Fitting an antibody to the loops of pH 6 antigen

A protein surface that mixes greasy side chains, exposed backbone and charge is awkward to bind. A partner must cover the nonpolar parts while replacing the hydrogen bonds that the polar parts make with water. This site on pH 6 antigen from Yersinia pestis posed that problem to an antibody Fv, with tyrosines and tryptophans lying beside loops that carry glycines, an isoleucine and lysines.

Target sequence: STVINSKDVSGEVTVKQGNTFHVDFAPNTGEIFAGKQPGDVTMFTLTMGDTAPHGGWRLIPTGDSKGGYMISADGDYVGLYSYMMSWVGIDNNWYINDDSPKDIKDHLYVKAGTVLKPTTYKFTGRVEEYVF

Starting antibody: VH: QVELVQSGAEVKKPGESLKISCKGSGYTFISYELGWVRQAPGKGLEWMGIIHPGLSLIRYSPSFQGQVTISADKSISTAYLQWSSLKASDTAMYYCARVGNRPYGSAFDYWGQGTLVTVSS VL: DIALTQPASVSGSPGQSITISCTGTSSDKIRLLTVSWYQQHPGKAPKLMIYEVSKRPSGVSNRFSGSKSGNTASLTISGLQAEDEADYYCSSKDVSLTIVVFGGGTKLTVL

Co-folded model of the target and the binder:
């Protein structure tokens, strides 16, 4: 072969000290408008991870959120779904068995067709990391 | 094609033991809860309890706690309902039913064909 | 004392709409947000028709709809057909979401 053109390339990556157990639970930063939702809409994001050995994670809704709901200031309940976790009816929690040191990035969302009012919706819960 | 196939009809006498089965196919057995539901002749549906085979979790109805044993063998995708000592009042149709894992979270989306248990002397 | 009360029977003519009610004994003891409805033909296993109040599983006719108001859930069947003749059960969980309750059942007759 004959080289016609060339360009040198380079780059850097910074390796940081790993984090052990960490959880971030936050409301969706996008605007959410009242009415019938045209598609699935993220209400909250959840990031959780641990570089130390583990077997899995669970998200346990607490208080008025028991059963996997967010509650409005007016007392209306709206059910939430997770992309990454599975629901366990017996224990009323979501879980995922994952031993990876990489973070799990999940969304709690409402399904298309859900009717939302122009009010505040609240979720409370507890994240647990477990071993087998 | 989710399918729940139950063991055949049983005719028993009071005091005898019994274990009936429910074999799941067409889905990941360990990822879904299974419930047991009783229907006495000419009567309505009664929830007996639920099992999560993958997590080995069991919950009984207060009316049936201590009266039956719910179990599963995940290696053969089979759940069981068991009596140590049958009574005539245990005569009923017994259904197993799968709890939906996503859109059906609290509802029984697929049902077995039922096992008729007759207890008479 | 957690119960779901249904009428013992309802009837209608082909083409009509009918509604079957399902009332909890107290709103502080039963959580109708989890209500589901089952159809049972004689000699057959129940079939899920409605879940989470108003959602329809794939393969269930849109003639079946669900709603709730206060402490009462309702199943509505529009365009009534002969094959709709069956027993219908509502089901829901208690407020702690640990106990499943079935209603007593409603026999639907198509005249």
């Amino acid at each position: 072969s004959t080289v016609i053109n060339s360009k040198d390339v380079s780059g850097e990556v910074t390796v940081k000290q790993g984090n052990t157990f960490h959880v971030d639970f936050a409301p969706n930063t996008g605007e959410i408008f009242a009415g019938k939702q045209p598609g699935d809409v993220t209400m909250f994001t959840l990031t959780m991870g641990d570089t130390a050995p583990h077997g899995g994670w669970r998200l346990i809704p607490t208080g008025d959120s028991k059963g996997g709901y967010m509650i409005s200031a007016d007392g209306d309940y709206v059910g939430l779904y997770s992309y990454m976790m599975s629901w366990v009816g017996i224990d009323n929690n979501w879980y995922i068995n994952d031993d990876s040191p990489k973070d799990i990035k999940d969304h709690l969302y409402v399904k298309a067709g859900t009717v939302l009012k122009p009010t505040t919706y609240k979720f409370t819960g507890r994240v647990e990391e477990y071993v087998f | 094609q989710v399918e729940l196939v139950q063991s055949g009809a049983e005719v028993k006498k009071p005091g005898e033991s019994l274990k009936i089965s429910c074999k799941g196919s067409g889905y990941t057995f360990i990822s879904y809860e299974l419930g047991w539901v009783r229907q006495a002749p000419g009567k309505g549906l009664e929830w007996m309890g639920i099992i999560h085979p993958g997590l080995s979790l069991i919950r009984y109805s207060p009316s049936f706690q201590g009266q039956v044993t719910i179990s599963a063998d995940k290696s053969i995708s089979t759940a069981y309902l068991q009596w140590s000592s049958l009574k005539a009042s245990d005569t009923a149709m017994y259904y197993c039913a799968r709890v939906g894992n996503r859109p059906y979270g609290s509802a029984f989306d697929y049902w077995g064909q039922g096992t008729l248990v007759t207890v008479s002397s | 004392d957690i119960a779901l009360t249904q009428p013992a029977s309802v009837s209608g003519s082909p083409g009509q709409s009918i509604t079957i009610s399902c009332t909890g004994t107290s709103s502080d003891k039963i959580r109708l947000l989890t209500v589901s409805w089952y159809q049972q033909h004689p000699g057959k296993a129940p079939k899920l028709m409605i879940y989470e109040v108003s959602k329809r599983p794939s393969g269930v006719s849109n003639r079946f709809s669900g709603s709730k108001s206060g402490n009462t859930a309702s199943l509505t069947i529009s365009g009534l057909q002969a094959e709709d003749e069956a027993d219908y059960y509502c089901s829901s969980k208690d407020v702690s979401l640990t106990i499943v309750v079935f209603g007593g059942g409603t026999k639907l007759t198509v005249l």

Every verdict on binding came from a computer prediction, as did every structure, and nothing was measured. HC and LC mark the antibody's heavy and light chains, each numbered sequentially, and residues without either label belong to the target.

At the start, HC Glu33 hydrogen-bonded to the backbone of target Gly89 and Ile90, while HC Ile50, Leu57 and Arg59 gathered around that isoleucine. The light chain reached target Lys66, Tyr69, Tyr77 and Tyr81. A script made each candidate by placing substitutions in the parent sequence, meaning the best design up to that point.

The first candidate combined HC E33N and N101T with LC R31V and S96E, and was predicted to bind far worse. It could not be placed reliably on the target, so its new contacts were unknown. HC Glu33 and LC Arg31 had both hydrogen-bonded to target backbone, which made their removal a plausible cause, though four simultaneous changes left the blame unassigned.

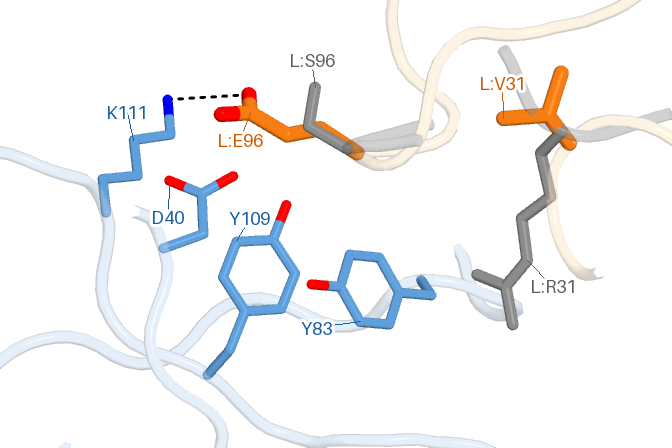
LC S96E and R31V, with the old binder laid onto the new pose, showing old side chains in gray, new ones in orange and target Asp40, Tyr83, Tyr109 and Lys111 in blue. The close-ups each come from a single predicted structure, whose polar contacts are dashed; the discussion ignores those that don't recur across predictions.

HC N101P with LC S96K also came out far behind in the prediction, again without a trustworthy pose. HC Asn101 had only grazed target Ser86 and Trp87, and LC Ser96 had grazed Lys66, so lost contacts explained little. Proline may have distorted CDR-H3, the third binding loop of the heavy chain.

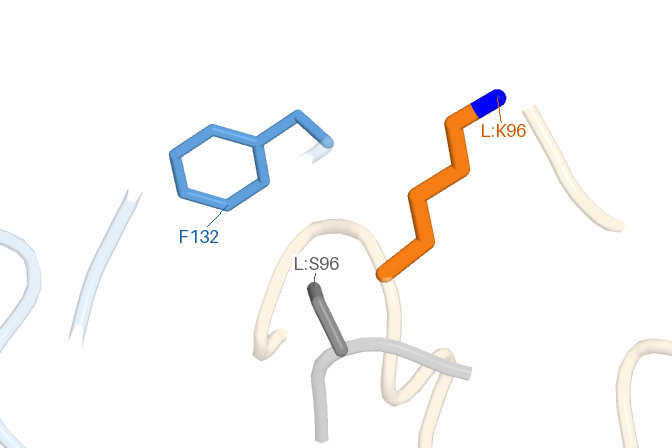
LC S96K and target Phe132, with the old binder laid onto the new pose.

With HC Y104G and S106M, predicted affinity was higher. Neither original residue had held a steady contact. HC Gly104 now formed a backbone-to-backbone hydrogen bond with target Gly67, and neighbouring HC Pro103 settled against Trp87 and Trp94, while HC Met106 found no lasting partner. Small, flexible glycine may have let the loop approach more closely, although it was not tested alone. This candidate became the parent sequence.

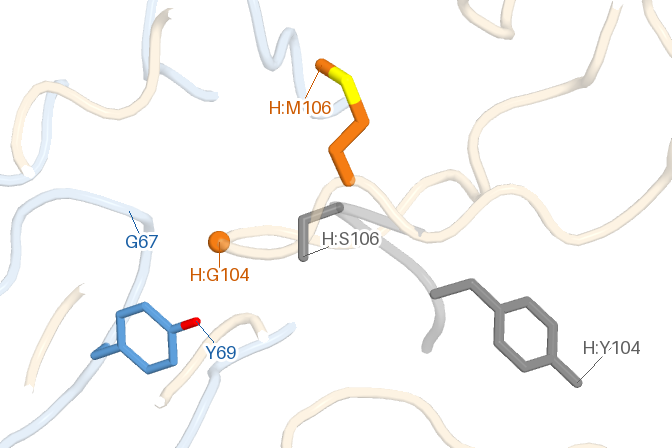
HC Y104G and S106M with target Gly67 and Tyr69, the old binder overlaid on the new pose.

HC G100L, together with LC L32I, K55E and V95Q, was predicted to be helpful. None of the four positions had a steady contact in the parent sequence, and afterwards only LC Glu55 brushed the target, at Lys111. Elsewhere, HC Met106 came to rest on Gly89, and LC Lys93 hydrogen-bonded to the Gly89 backbone and to Asn92. An acid should suit the neighbourhood of a lysine, but the gain could also have come from the loops resettling. All four substitutions were carried forward.

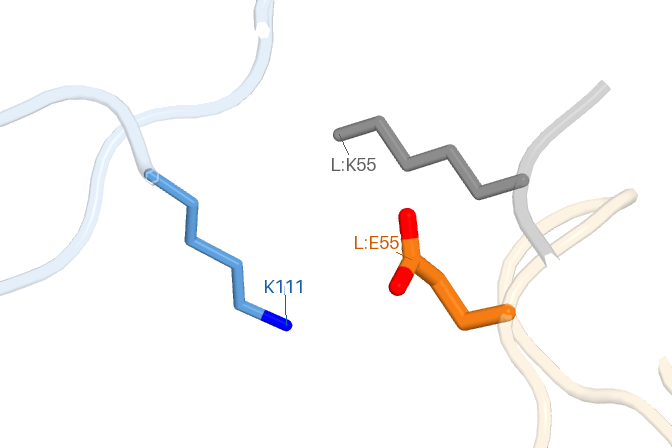
LC K55E beside target Lys111.

The candidate bearing LC I30G and T98N came out slightly ahead in the prediction. LC Gly30 gave up the isoleucine's contact with target Tyr77. Where the threonine had made no stable contact, however, LC Asn98 hydrogen-bonded to the backbone of Gly89 and Ile90 and lay against Asn92. LC Gln95 also engaged Lys66 and Asn92, while HC Arg59 lost its bond to Ile90. These trades may explain the small margin. Both substitutions joined the parent sequence.

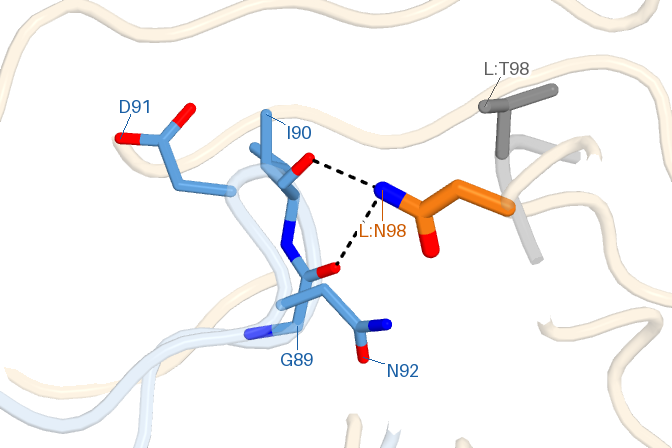
LC T98N with target Gly89, Ile90, Asp91 and Asn92.

HC R102K and P103N plus LC R31I and Q95V lowered predicted affinity and were dropped. HC Lys102 still touched target Tyr81, but HC Asn103 exchanged the proline's packing against Trp87 and Trp94 for hydrogen bonds to Tyr81 and Trp87. The bond from HC Gly104 to Gly67 vanished, LC Ile31 lost Tyr77, and LC Val95 lacked the glutamine's side-chain bonds. Proline's rigid ring sits well on aromatic faces, so its loss was a reasonable suspect.

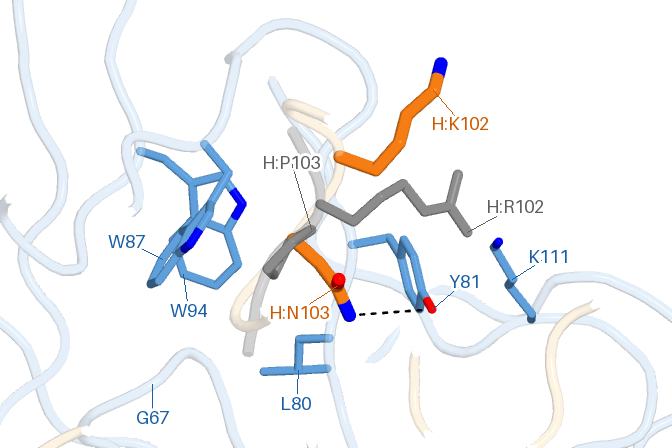
HC P103N and R102K among target Gly67, Tyr81, Trp87, Trp94 and Lys111.

Pairing HC I58V with M106L was predicted to be harmful. HC position 58 only skimmed target Ile90 with either side chain, whereas HC Leu106 lost the methionine's contact with Gly89. Branched leucine perhaps could not reach as far. A salt bridge that LC Glu55 had by then formed with Lys111 also disappeared, and the parent sequence was retained.

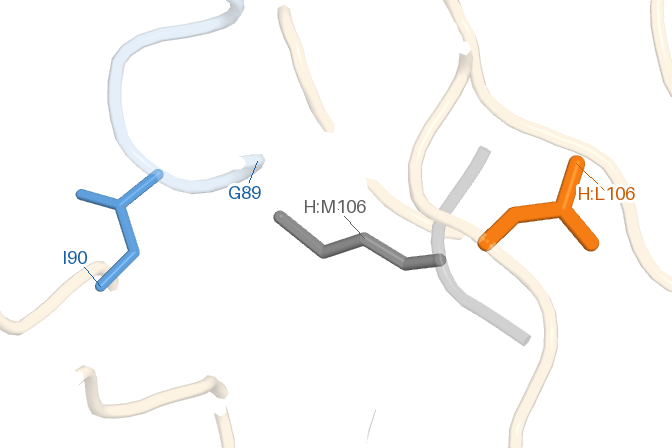
HC M106L near target Gly89 and Ile90.

HC E33D with LC Q95V fell far behind in the prediction. HC Asp33 kept the hydrogen bonds to the Gly89 and Ile90 backbone but lost glutamate's packing against Val88, Gly89 and Ile90. LC Val95 still touched Lys66, without the glutamine's bonds to Gly67 and Asn92. Aspartate has the same charge as glutamate and one less methylene, suggesting that length mattered, though the two substitutions were not separated. Neither was kept.

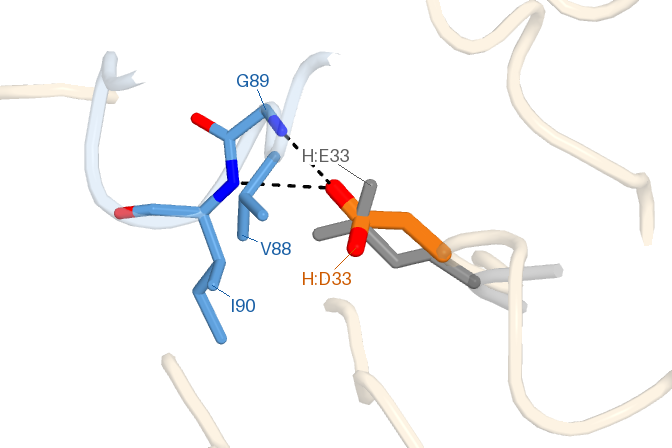
HC E33D with target Val88, Gly89 and Ile90.

For LC S96E and N98Q, predicted affinity was probably lower, and the pair was set aside. LC Glu96 lost the serine's faint contact with target Lys66. LC Gln98 merely brushed Gly89 and Asn92, without the asparagine's hydrogen bonds to the backbone. The same amide on a longer stem may have fitted this loop poorly.

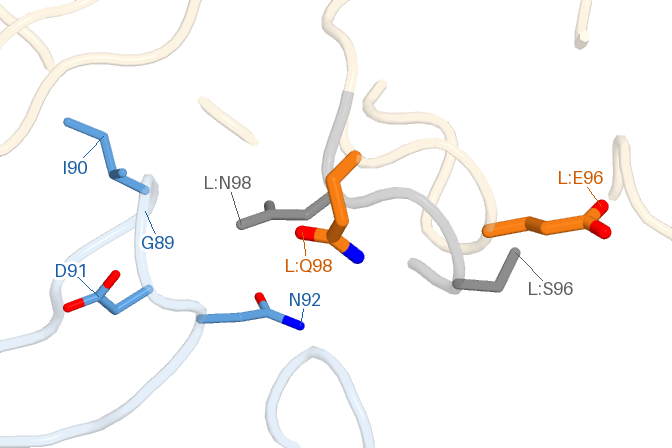
LC N98Q and S96E with target Gly89, Ile90, Asp91 and Asn92.

LC R31E, T34S, P57A and Q95V were together predicted to be harmless, leaving the candidate about level with the parent sequence, which stayed in place. LC Glu31 lost target Tyr77 and sat near the like-charged Asp76, and LC Val95 again shed the glutamine's bonds. LC position 34 still grazed Tyr69, and LC position 57 stayed out of contact. New bonds from LC Lys29 to the backbone of Asp64 and Lys66 may have compensated. Since LC Q95V was tolerated here, HC E33D looked the likelier cause of the large drop when those two were paired.

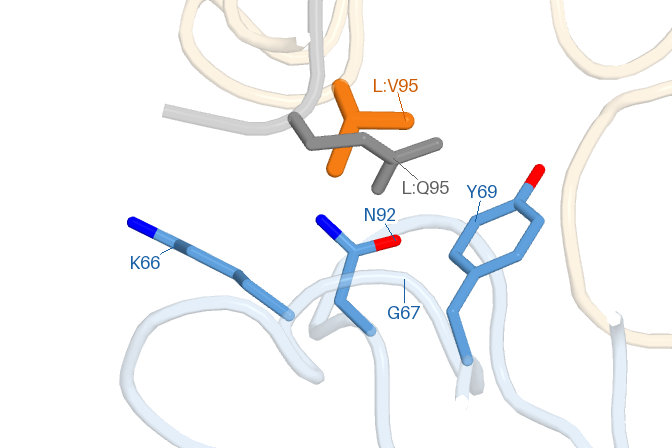
LC Q95V with target Lys66, Gly67, Tyr69 and Asn92.

A candidate with HC N101K and LC T34S was predicted to bind slightly better, and it became the parent sequence. HC Lys101 lost the asparagine's marginal contact with target Trp87, while LC Ser34 touched Tyr69 as lightly as threonine had. The contacts did not explain the gain.

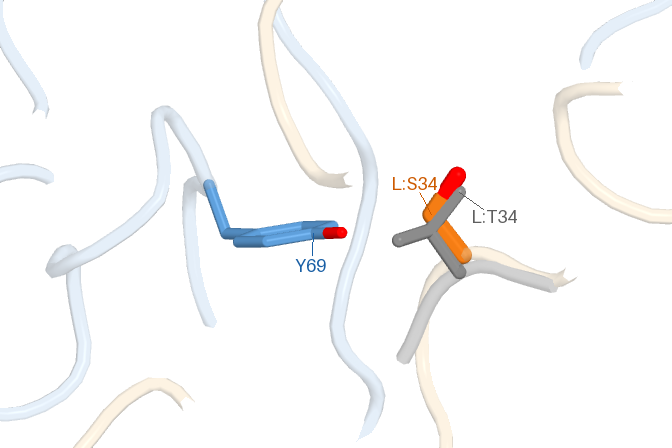
LC T34S beside target Tyr69.

HC I50Y and LC N98Y came out behind in the prediction and were discarded. HC Tyr50 preserved the packing against target Ile90 and added a bond to the Gly89 backbone. LC Tyr98 lay against Asp91 and Asn92 but lost the asparagine's bonds to Gly89 and Ile90. As with glutamine, a larger residue at LC position 98 seemed unable to reproduce the short amide's geometry, though two new rings might also have crowded the loop.

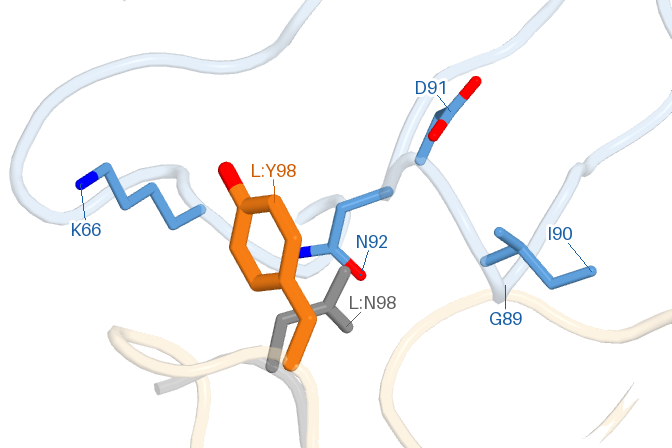
LC N98Y with target Lys66, Gly89, Ile90, Asp91 and Asn92.

After HC L100R and LC E55K, predicted affinity was far lower, so the parent sequence stood. HC position 100 had no steady target contact in either form. LC Lys55 lost the glutamate's salt bridge with target Lys111 and only grazed Tyr81. Reversing the charge near that lysine was a likely cost, although arginine could also have unsettled the heavy-chain loop.

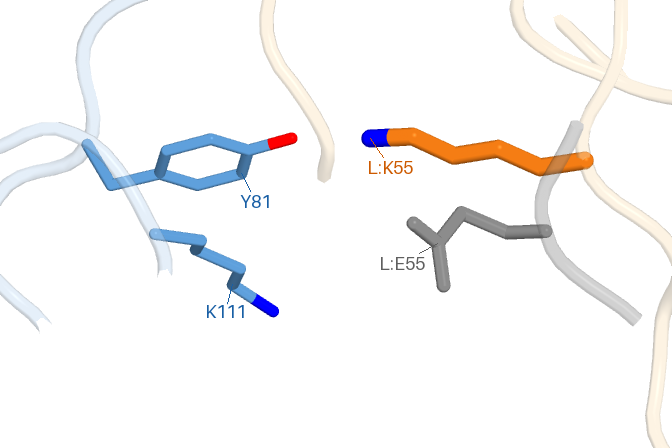
LC E55K with target Tyr81 and Lys111.

HC G104W with LC R31I, E55K and Q95V was predicted to bind far worse. HC Trp104 kept the backbone bond to target Gly67 and added contacts with Gly68, Tyr69, Gly79 and Tyr81. Meanwhile LC Ile31 lost Tyr77, LC Lys55 lost Lys111, LC Val95 lost Asn92, and the unchanged LC Glu52 let go of Tyr81. Either the tryptophan's extra packing failed to offset those losses or its bulk contributed to them.

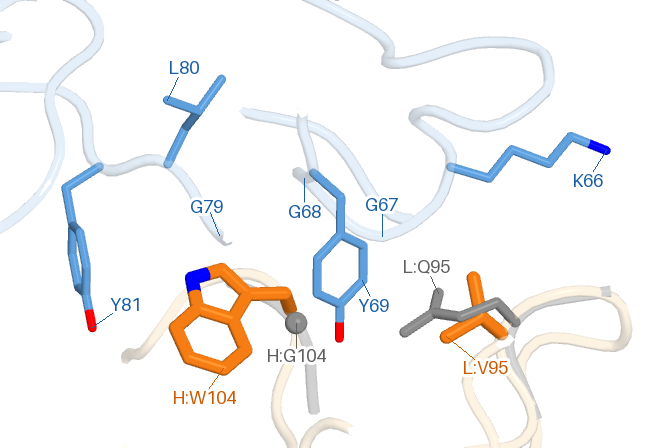
HC G104W and LC Q95V among target Lys66, Gly67, Gly68, Tyr69, Gly79 and Tyr81.

The best design overall was therefore the candidate that added HC N101K and LC T34S. It also carried HC G100L, Y104G and S106M and LC I30G, L32I, K55E, V95Q and T98N. It was predicted to bind far better than the starting antibody, with moderate confidence in the modelled interface.

Final antibody: VH: QVELVQSGAEVKKPGESLKISCKGSGYTFISYELGWVRQAPGKGLEWMGIIHPGLSLIRYSPSFQGQVTISADKSISTAYLQWSSLKASDTAMYYCARVLKRPGGMAFDYWGQGTLVTVSS VL: DIALTQPASVSGSPGQSITISCTGTSSDKGRILSVSWYQQHPGKAPKLMIYEVSERPSGVSNRFSGSKSGNTASLTISGLQAEDEADYYCSSKDQSLNIVVFGGGTKLTVL

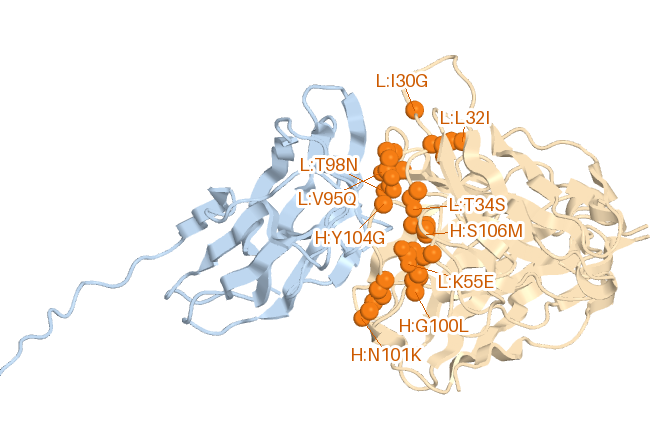
The whole final complex, with the target in pale blue, the antibody in pale orange and side chains that differ from the start as orange spheres.

The predictions favored a binder that held the target stretch from Val88 to Asn92 with both hydrogen bonds and packing. Glutamate at HC 33, lysine at LC 93 and asparagine at LC 98 bonded to its backbone. Nonpolar side chains at HC 50, 55 and 57 covered Val88 and Ile90, and a flexible methionine at HC 106 reached Gly89. Nearby, the preferred designs set proline at HC 103 against the target's aromatic rings, glycine at HC 104 beside Gly67, and acids at LC 52 and 55 facing Lys111. Contacts from LC 31 and 95 appeared more negotiable.

Because substitutions always came in groups, the warnings for single positions remained inferences. The predictions argued against shortening HC Glu33, enlarging LC Asn98, making HC Pro103 polar, replacing HC Met106 with leucine or putting a positive charge at LC 55. They tended to favor side chains of suitable length and charge over added bulk.